# Mutating a nanobody against a bacterial DUF2695 protein

Target, a DUF2695 domain-containing protein: MAKNNDKAHQRALKNAWKQQQQEAFEADLPMTRPLFQLLFDYLDREVDKKGCDHSLTLTKRLLAERGVENAEAVIAWLNDNGGYCDCEVLFNVEEKFE

Starting nanobody: QVQLQESGGGLVQAGGSLRLSCAASGRTDSIALMGWFRKAPGKEREFVAAIFWRSGSTYYADSVKGRFAFSRDNAKNTVYLQMNSLKPEDTAVYYCVAARPGERFRRNKDDADYWGQGTQVTVSS

The site is largely helical, with acidic residues including Asp44, Asp48, Glu94 and Glu95 alongside hydrophobic Val47 and Phe91. The nanobody meets it mainly through its CDR2 and CDR3 loops. Numbering is sequential along each chain, and all mutations are in the binder. Every structure and binding effect here is computed, not measured.

## K109R

Is K109R an improvement or a regression over the starting design?

Prediction: An improvement. In CDR3, Lys109 only grazes target Glu98, whereas arginine forms a salt bridge with it, plausibly through its longer reach. Arg109 is carried forward.

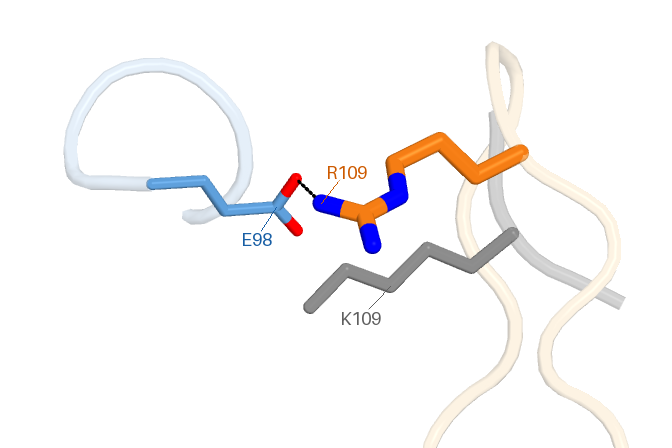
K109R beside target Glu98, with the old side chain gray, the new one orange and target residues blue. Dashes in these pictures mark polar contacts in a single prediction; the description keeps to bonds found in a majority of the models.

## A32K and R107P

Is the combination of A32K and R107P beneficial, detrimental or neutral?

Prediction: Beneficial. In CDR1, alanine hardly reaches target Asp48; lysine lies against it and pairs with target Asp44. In CDR3, proline gives up arginine's hydrogen bond to target Asn92 but still touches Phe91. Added charge pairing or a stiffer loop could explain the gain. Both mutations stay.

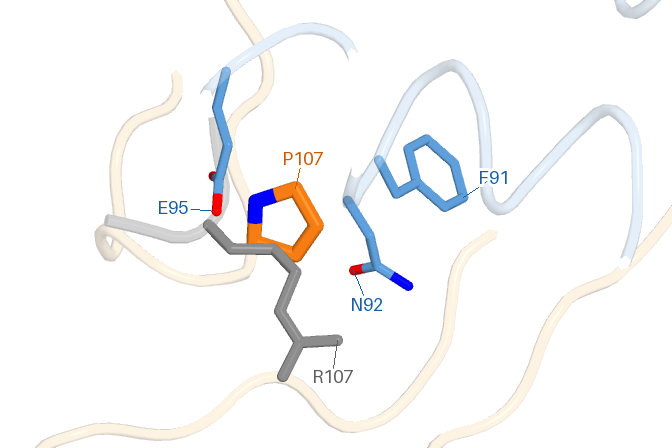
R107P with target Phe91, Asn92 and Glu95.

## F52L

Does F52L compromise binding?

Prediction: Yes, severely. CDR2's Phe52 nestles against target Val47, Asp48, Cys87 and Phe91. With leucine, no reliable complex emerges, suggesting that this patch needs a broad ring as well as hydrophobicity.

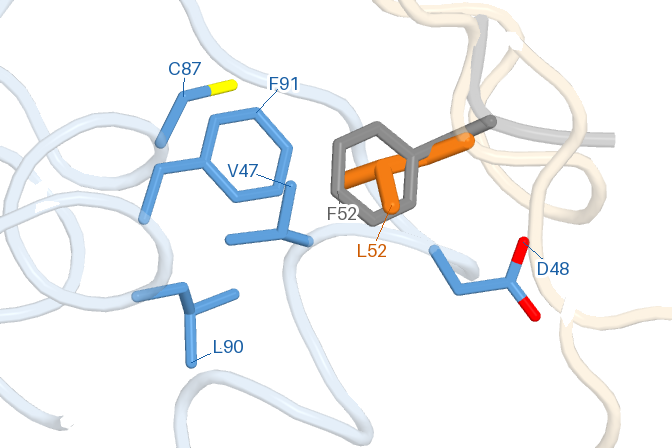
F52L superimposed on the earlier pose, with target Val47, Asp48, Cys87 and Phe91.

## P107R and D111N

Do P107R and D111N together raise affinity?

Prediction: No, they reduce it. Restored Arg107 keeps the contact with target Phe91 and hydrogen-bonds to Asn92 and Glu95, but binder Arg104 loses its salt bridge to target Glu98. CDR3 position 111 makes no lasting contact either way. Proline may hold the loop better, though neither mutation is tested alone.

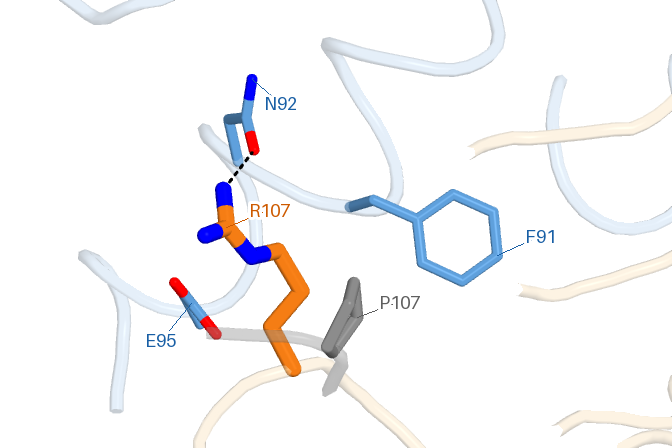
P107R with target Phe91, Asn92 and Glu95.

## Y59L and N108I

Where does the Y59L/N108I mutant rank against the best design so far?

Prediction: Far below it, with no dependable placement on the target. CDR2's Tyr59 rests against target Cys87, Glu88 and Phe91 and hydrogen-bonds to Glu88. CDR3's Asn108 hydrogen-bonds to target Asn92, Glu95 and the Phe91 backbone. Neither aliphatic side chain can supply such bonds, a likely cause.

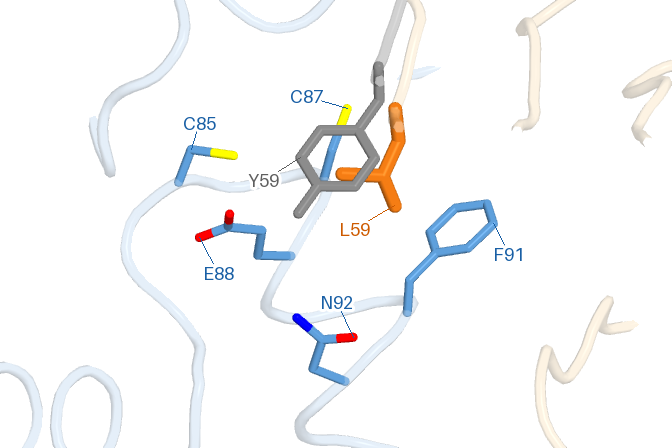
Y59L with target Cys87, Glu88, Phe91 and Asn92.

## W53Y and R106K

How do W53Y and R106K affect affinity?

Prediction: It falls sharply. Either aromatic at CDR2 position 53 just brushes target Asp48. CDR3's Arg106 forms salt bridges with target Glu94 and Glu98, while lysine makes no persistent contact despite its equal charge. Losing arginine's broad guanidinium group is the likelier cause, though W53Y may contribute.

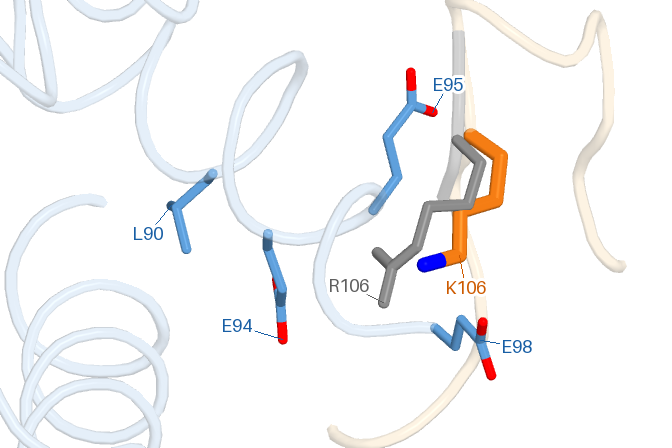
R106K with target Glu94, Glu95 and Glu98.

## S55H and R106Y

Do S55H and R106Y improve on the best design so far, or set it back?

Prediction: A large setback, leaving the binding position uncertain. CDR2's Ser55 hydrogen-bonds to the target backbone at Val47 and Asp48, where histidine may be too bulky. Tyrosine lacks the charge that pairs Arg106 with target Glu94 and Glu98. Either could be responsible.

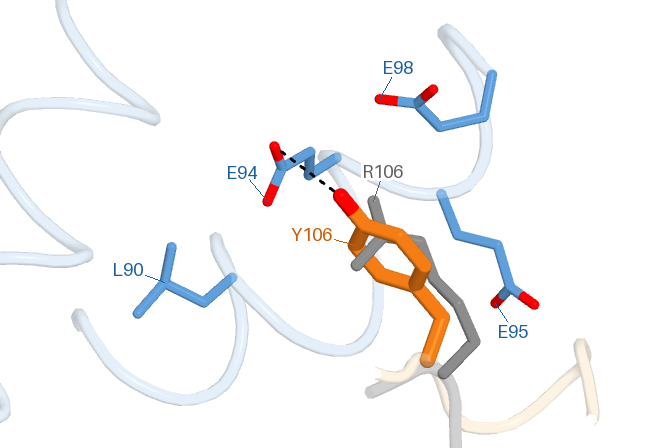
R106Y with target Glu94, Glu95 and Glu98.

## F52M and R54P

Which label fits F52M with R54P: beneficial, detrimental or neutral?

Prediction: Strongly detrimental, with no convincing complex. Methionine removes the ring facing target Val47 and Phe91. In CDR2, Arg54 touches target Asp48 and Lys49 and hydrogen-bonds to Asp48 through its backbone; proline has no amide hydrogen to donate. Both changes may hurt.

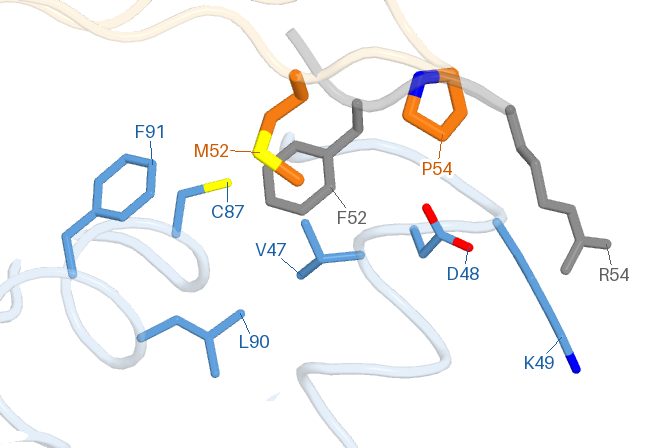
F52M and R54P with target Val47, Asp48, Lys49 and Phe91.

## S57A and Y59N

Is binding compromised by S57A and Y59N?

Prediction: Yes, it weakens. In CDR2, Ala57 still touches target Gly51 but loses serine's hydrogen bond to the Cys52 backbone. Asn59 stays against target Cys87 and Phe91 but loses tyrosine's bond to Glu88. Each removes a hydroxyl, and either loss could matter.

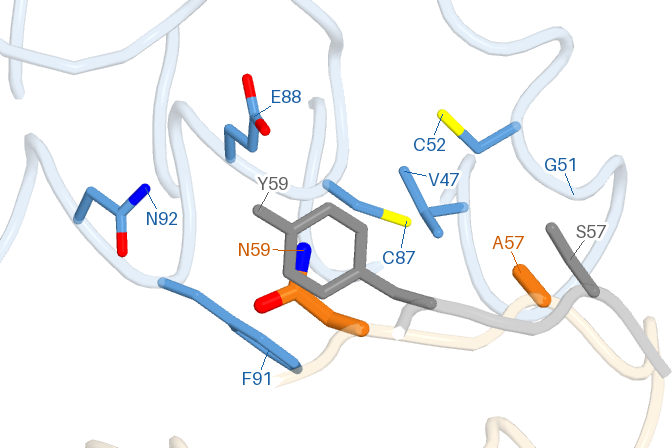
Y59N and S57A with target Gly51, Cys52, Glu88 and Phe91.

## R54K

Is R54K a gain-of-affinity mutation?

Prediction: No, affinity is about the same. Lysine still lies against target Asp48, although the backbone hydrogen bond to it and the contact with target Lys49 disappear. Those appear dispensable when a long, positive side chain remains. The design retains Arg54.

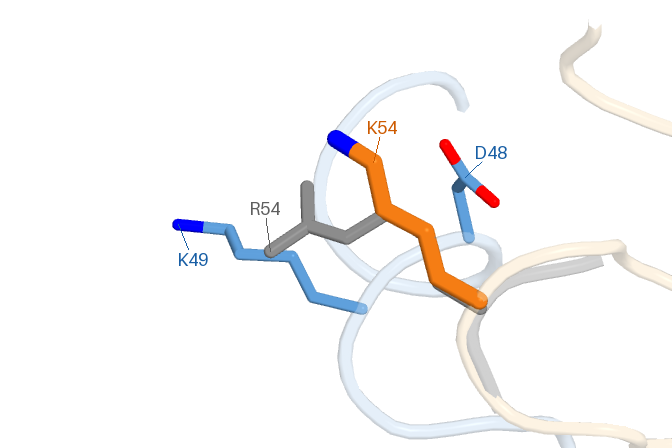
R54K with target Asp48 and Lys49.

## A99I and D110G

How does the A99I/D110G mutant rank against the best design so far?

Prediction: Above it. Neither CDR3 position holds a contact with the target, before or after. However, binder Arg104 trades its salt bridge with target Glu98 for ones with Asp41 and Asp44. Loop reshaping, or removing a negative charge near an acidic surface, might explain the gain. Both mutations are carried forward.

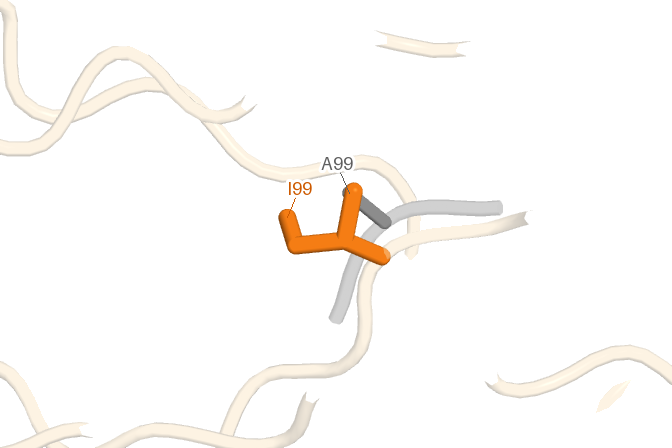
A99I, with no target residue close enough to draw.

## F52S

What does F52S do to affinity?

Prediction: It drops steeply, and the nanobody cannot be placed reliably. Small, polar serine presumably leaves target Val47, Cys87 and Phe91 poorly covered. Like leucine, it cannot reproduce phenylalanine's flat surface.

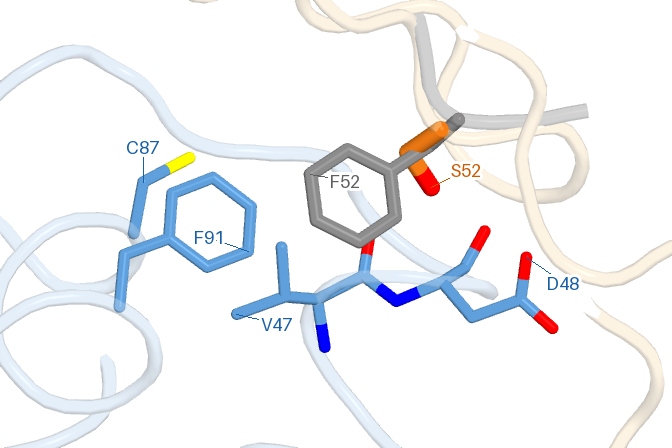
F52S superimposed on the earlier pose, with target Val47, Asp48, Cys87 and Phe91.

## R104N

Is R104N an advance or a regression from the best design so far?

Prediction: A major regression, without a well-defined complex. CDR3's Arg104 forms salt bridges with target Asp41, Asp44 and Glu94. Asparagine is polar, but probably too short to span this cluster, and it has no charge to offset it.

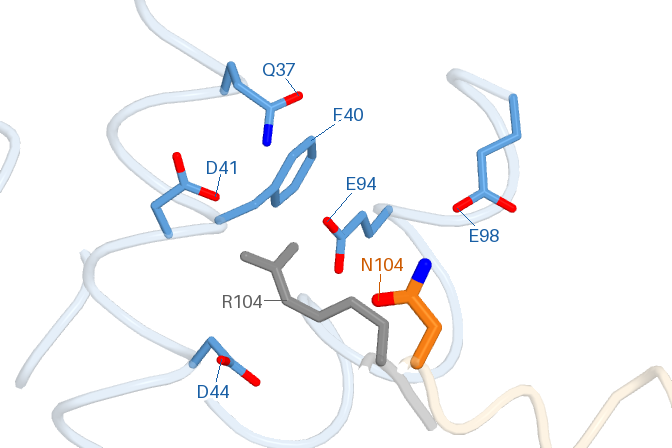
R104N superimposed on the earlier pose, with target Asp41, Asp44 and Glu94.

## R104M and N108E

Are R104M and N108E together beneficial, detrimental or neutral?

Prediction: Highly detrimental, again with uncertain placement. Methionine offers length but no charge for target Asp41, Asp44 and Glu94. Glutamate replaces Asn108's hydrogen-bond donor with a negative charge near target Glu95, inviting repulsion. Their separate costs are unknown.

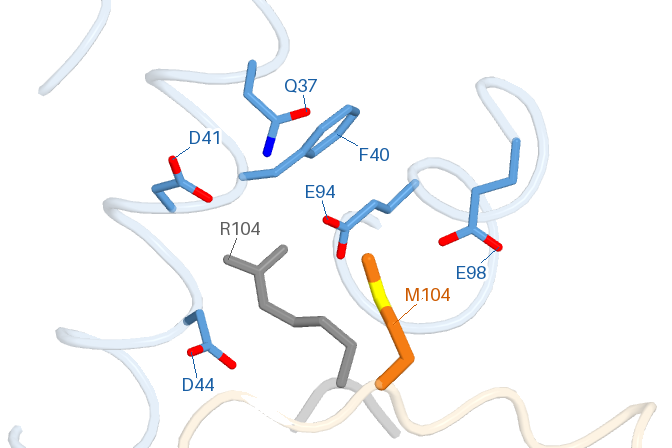
R104M superimposed on the earlier pose, with target Asp41, Asp44 and Glu94.

## S57D and N108W

Do S57D and N108W compromise binding?

Prediction: Yes, greatly. Asp57 preserves serine's contacts with target Gly51 and Cys52. Trp108 lies along target Glu94, Glu95 and Glu98 and hydrogen-bonds to Glu98, but loses asparagine's bonds to Phe91, Asn92 and Glu95. Binder Leu33 also leaves target Phe91. Tryptophan's bulk may disturb the fit, though aspartate's charge could also count.

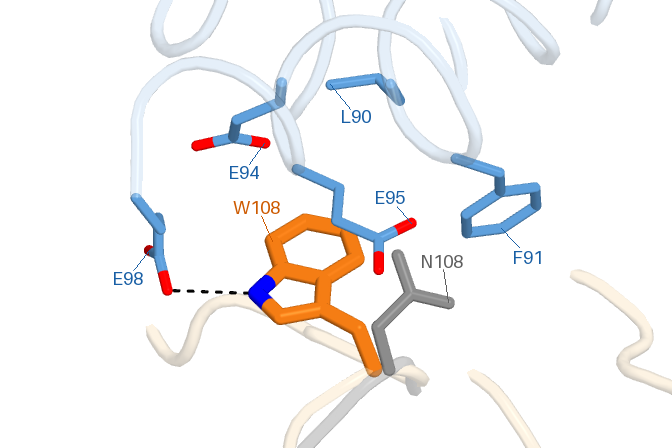
N108W with target Phe91, Glu94, Glu95 and Glu98, the earlier binder superimposed on the mutant's pose.

## S55K and S57A

Do S55K and S57A bring a gain in affinity?

Prediction: No, a large loss, and the nanobody sits differently. Position 55 exchanges its backbone hydrogen bond with target Asp48 for a salt bridge to Glu94, while Ala57 loses touch with target Gly51 and Cys52. The new charge pair apparently cannot replace CDR2's original fit.

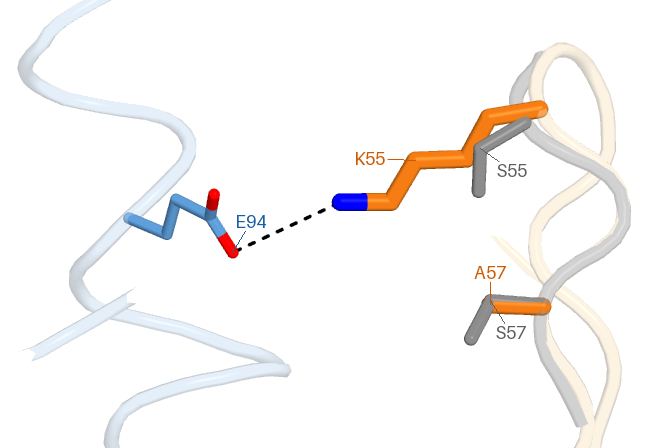
S55K and S57A with target Glu94, the earlier binder superimposed on the mutant's pose.

## The final design

The best design overall carries A32K, A99I, R107P, K109R and D110G. It is predicted to bind far better than the starting nanobody, with moderate confidence in the modelled interface.

Final nanobody: QVQLQESGGGLVQAGGSLRLSCAASGRTDSIKLMGWFRKAPGKEREFVAAIFWRSGSTYYADSVKGRFAFSRDNAKNTVYLQMNSLKPEDTAVYYCVAIRPGERFRPNRGDADYWGQGTQVTVSS

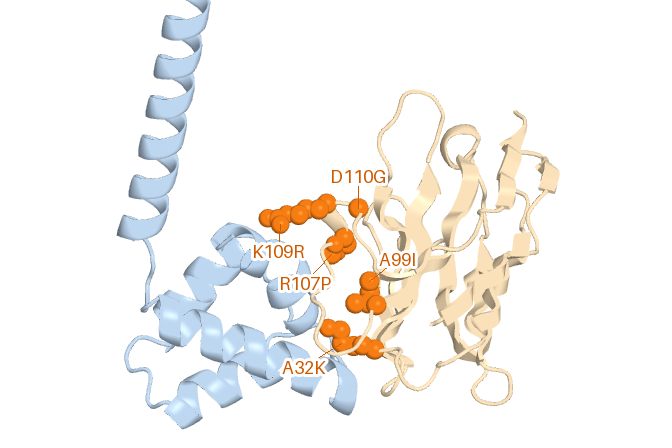
The final complex, with the target pale blue, the binder pale orange and side chains that differ from the start as orange spheres.

## What this target wants

The predictions favor an aromatic core flanked by positive charge. Binder Phe52 covers the target's Val47, Cys87 and Phe91 patch, with Leu33, Tyr59, Phe105 and Pro107 also gathered around Phe91. Arg104 serves target Asp41, Asp44 and Glu94; Arg106 and Arg109 engage Glu98, and Lys32 pairs with Asp44. Position 54 accepts lysine or arginine.

They also favor keeping the hydrogen bonds of binder Ser55, Ser57, Tyr59 and Asn108, although these positions change only in double mutants, so their individual roles are inferred.

The models argue against nonaromatic replacements at 52, neutral residues at 104 and, less conclusively, replacing Arg106 or adding bulk at 55 or 108. Extra positive charge alone is no guarantee: it seems to help when it reaches an acidic partner without displacing the loops.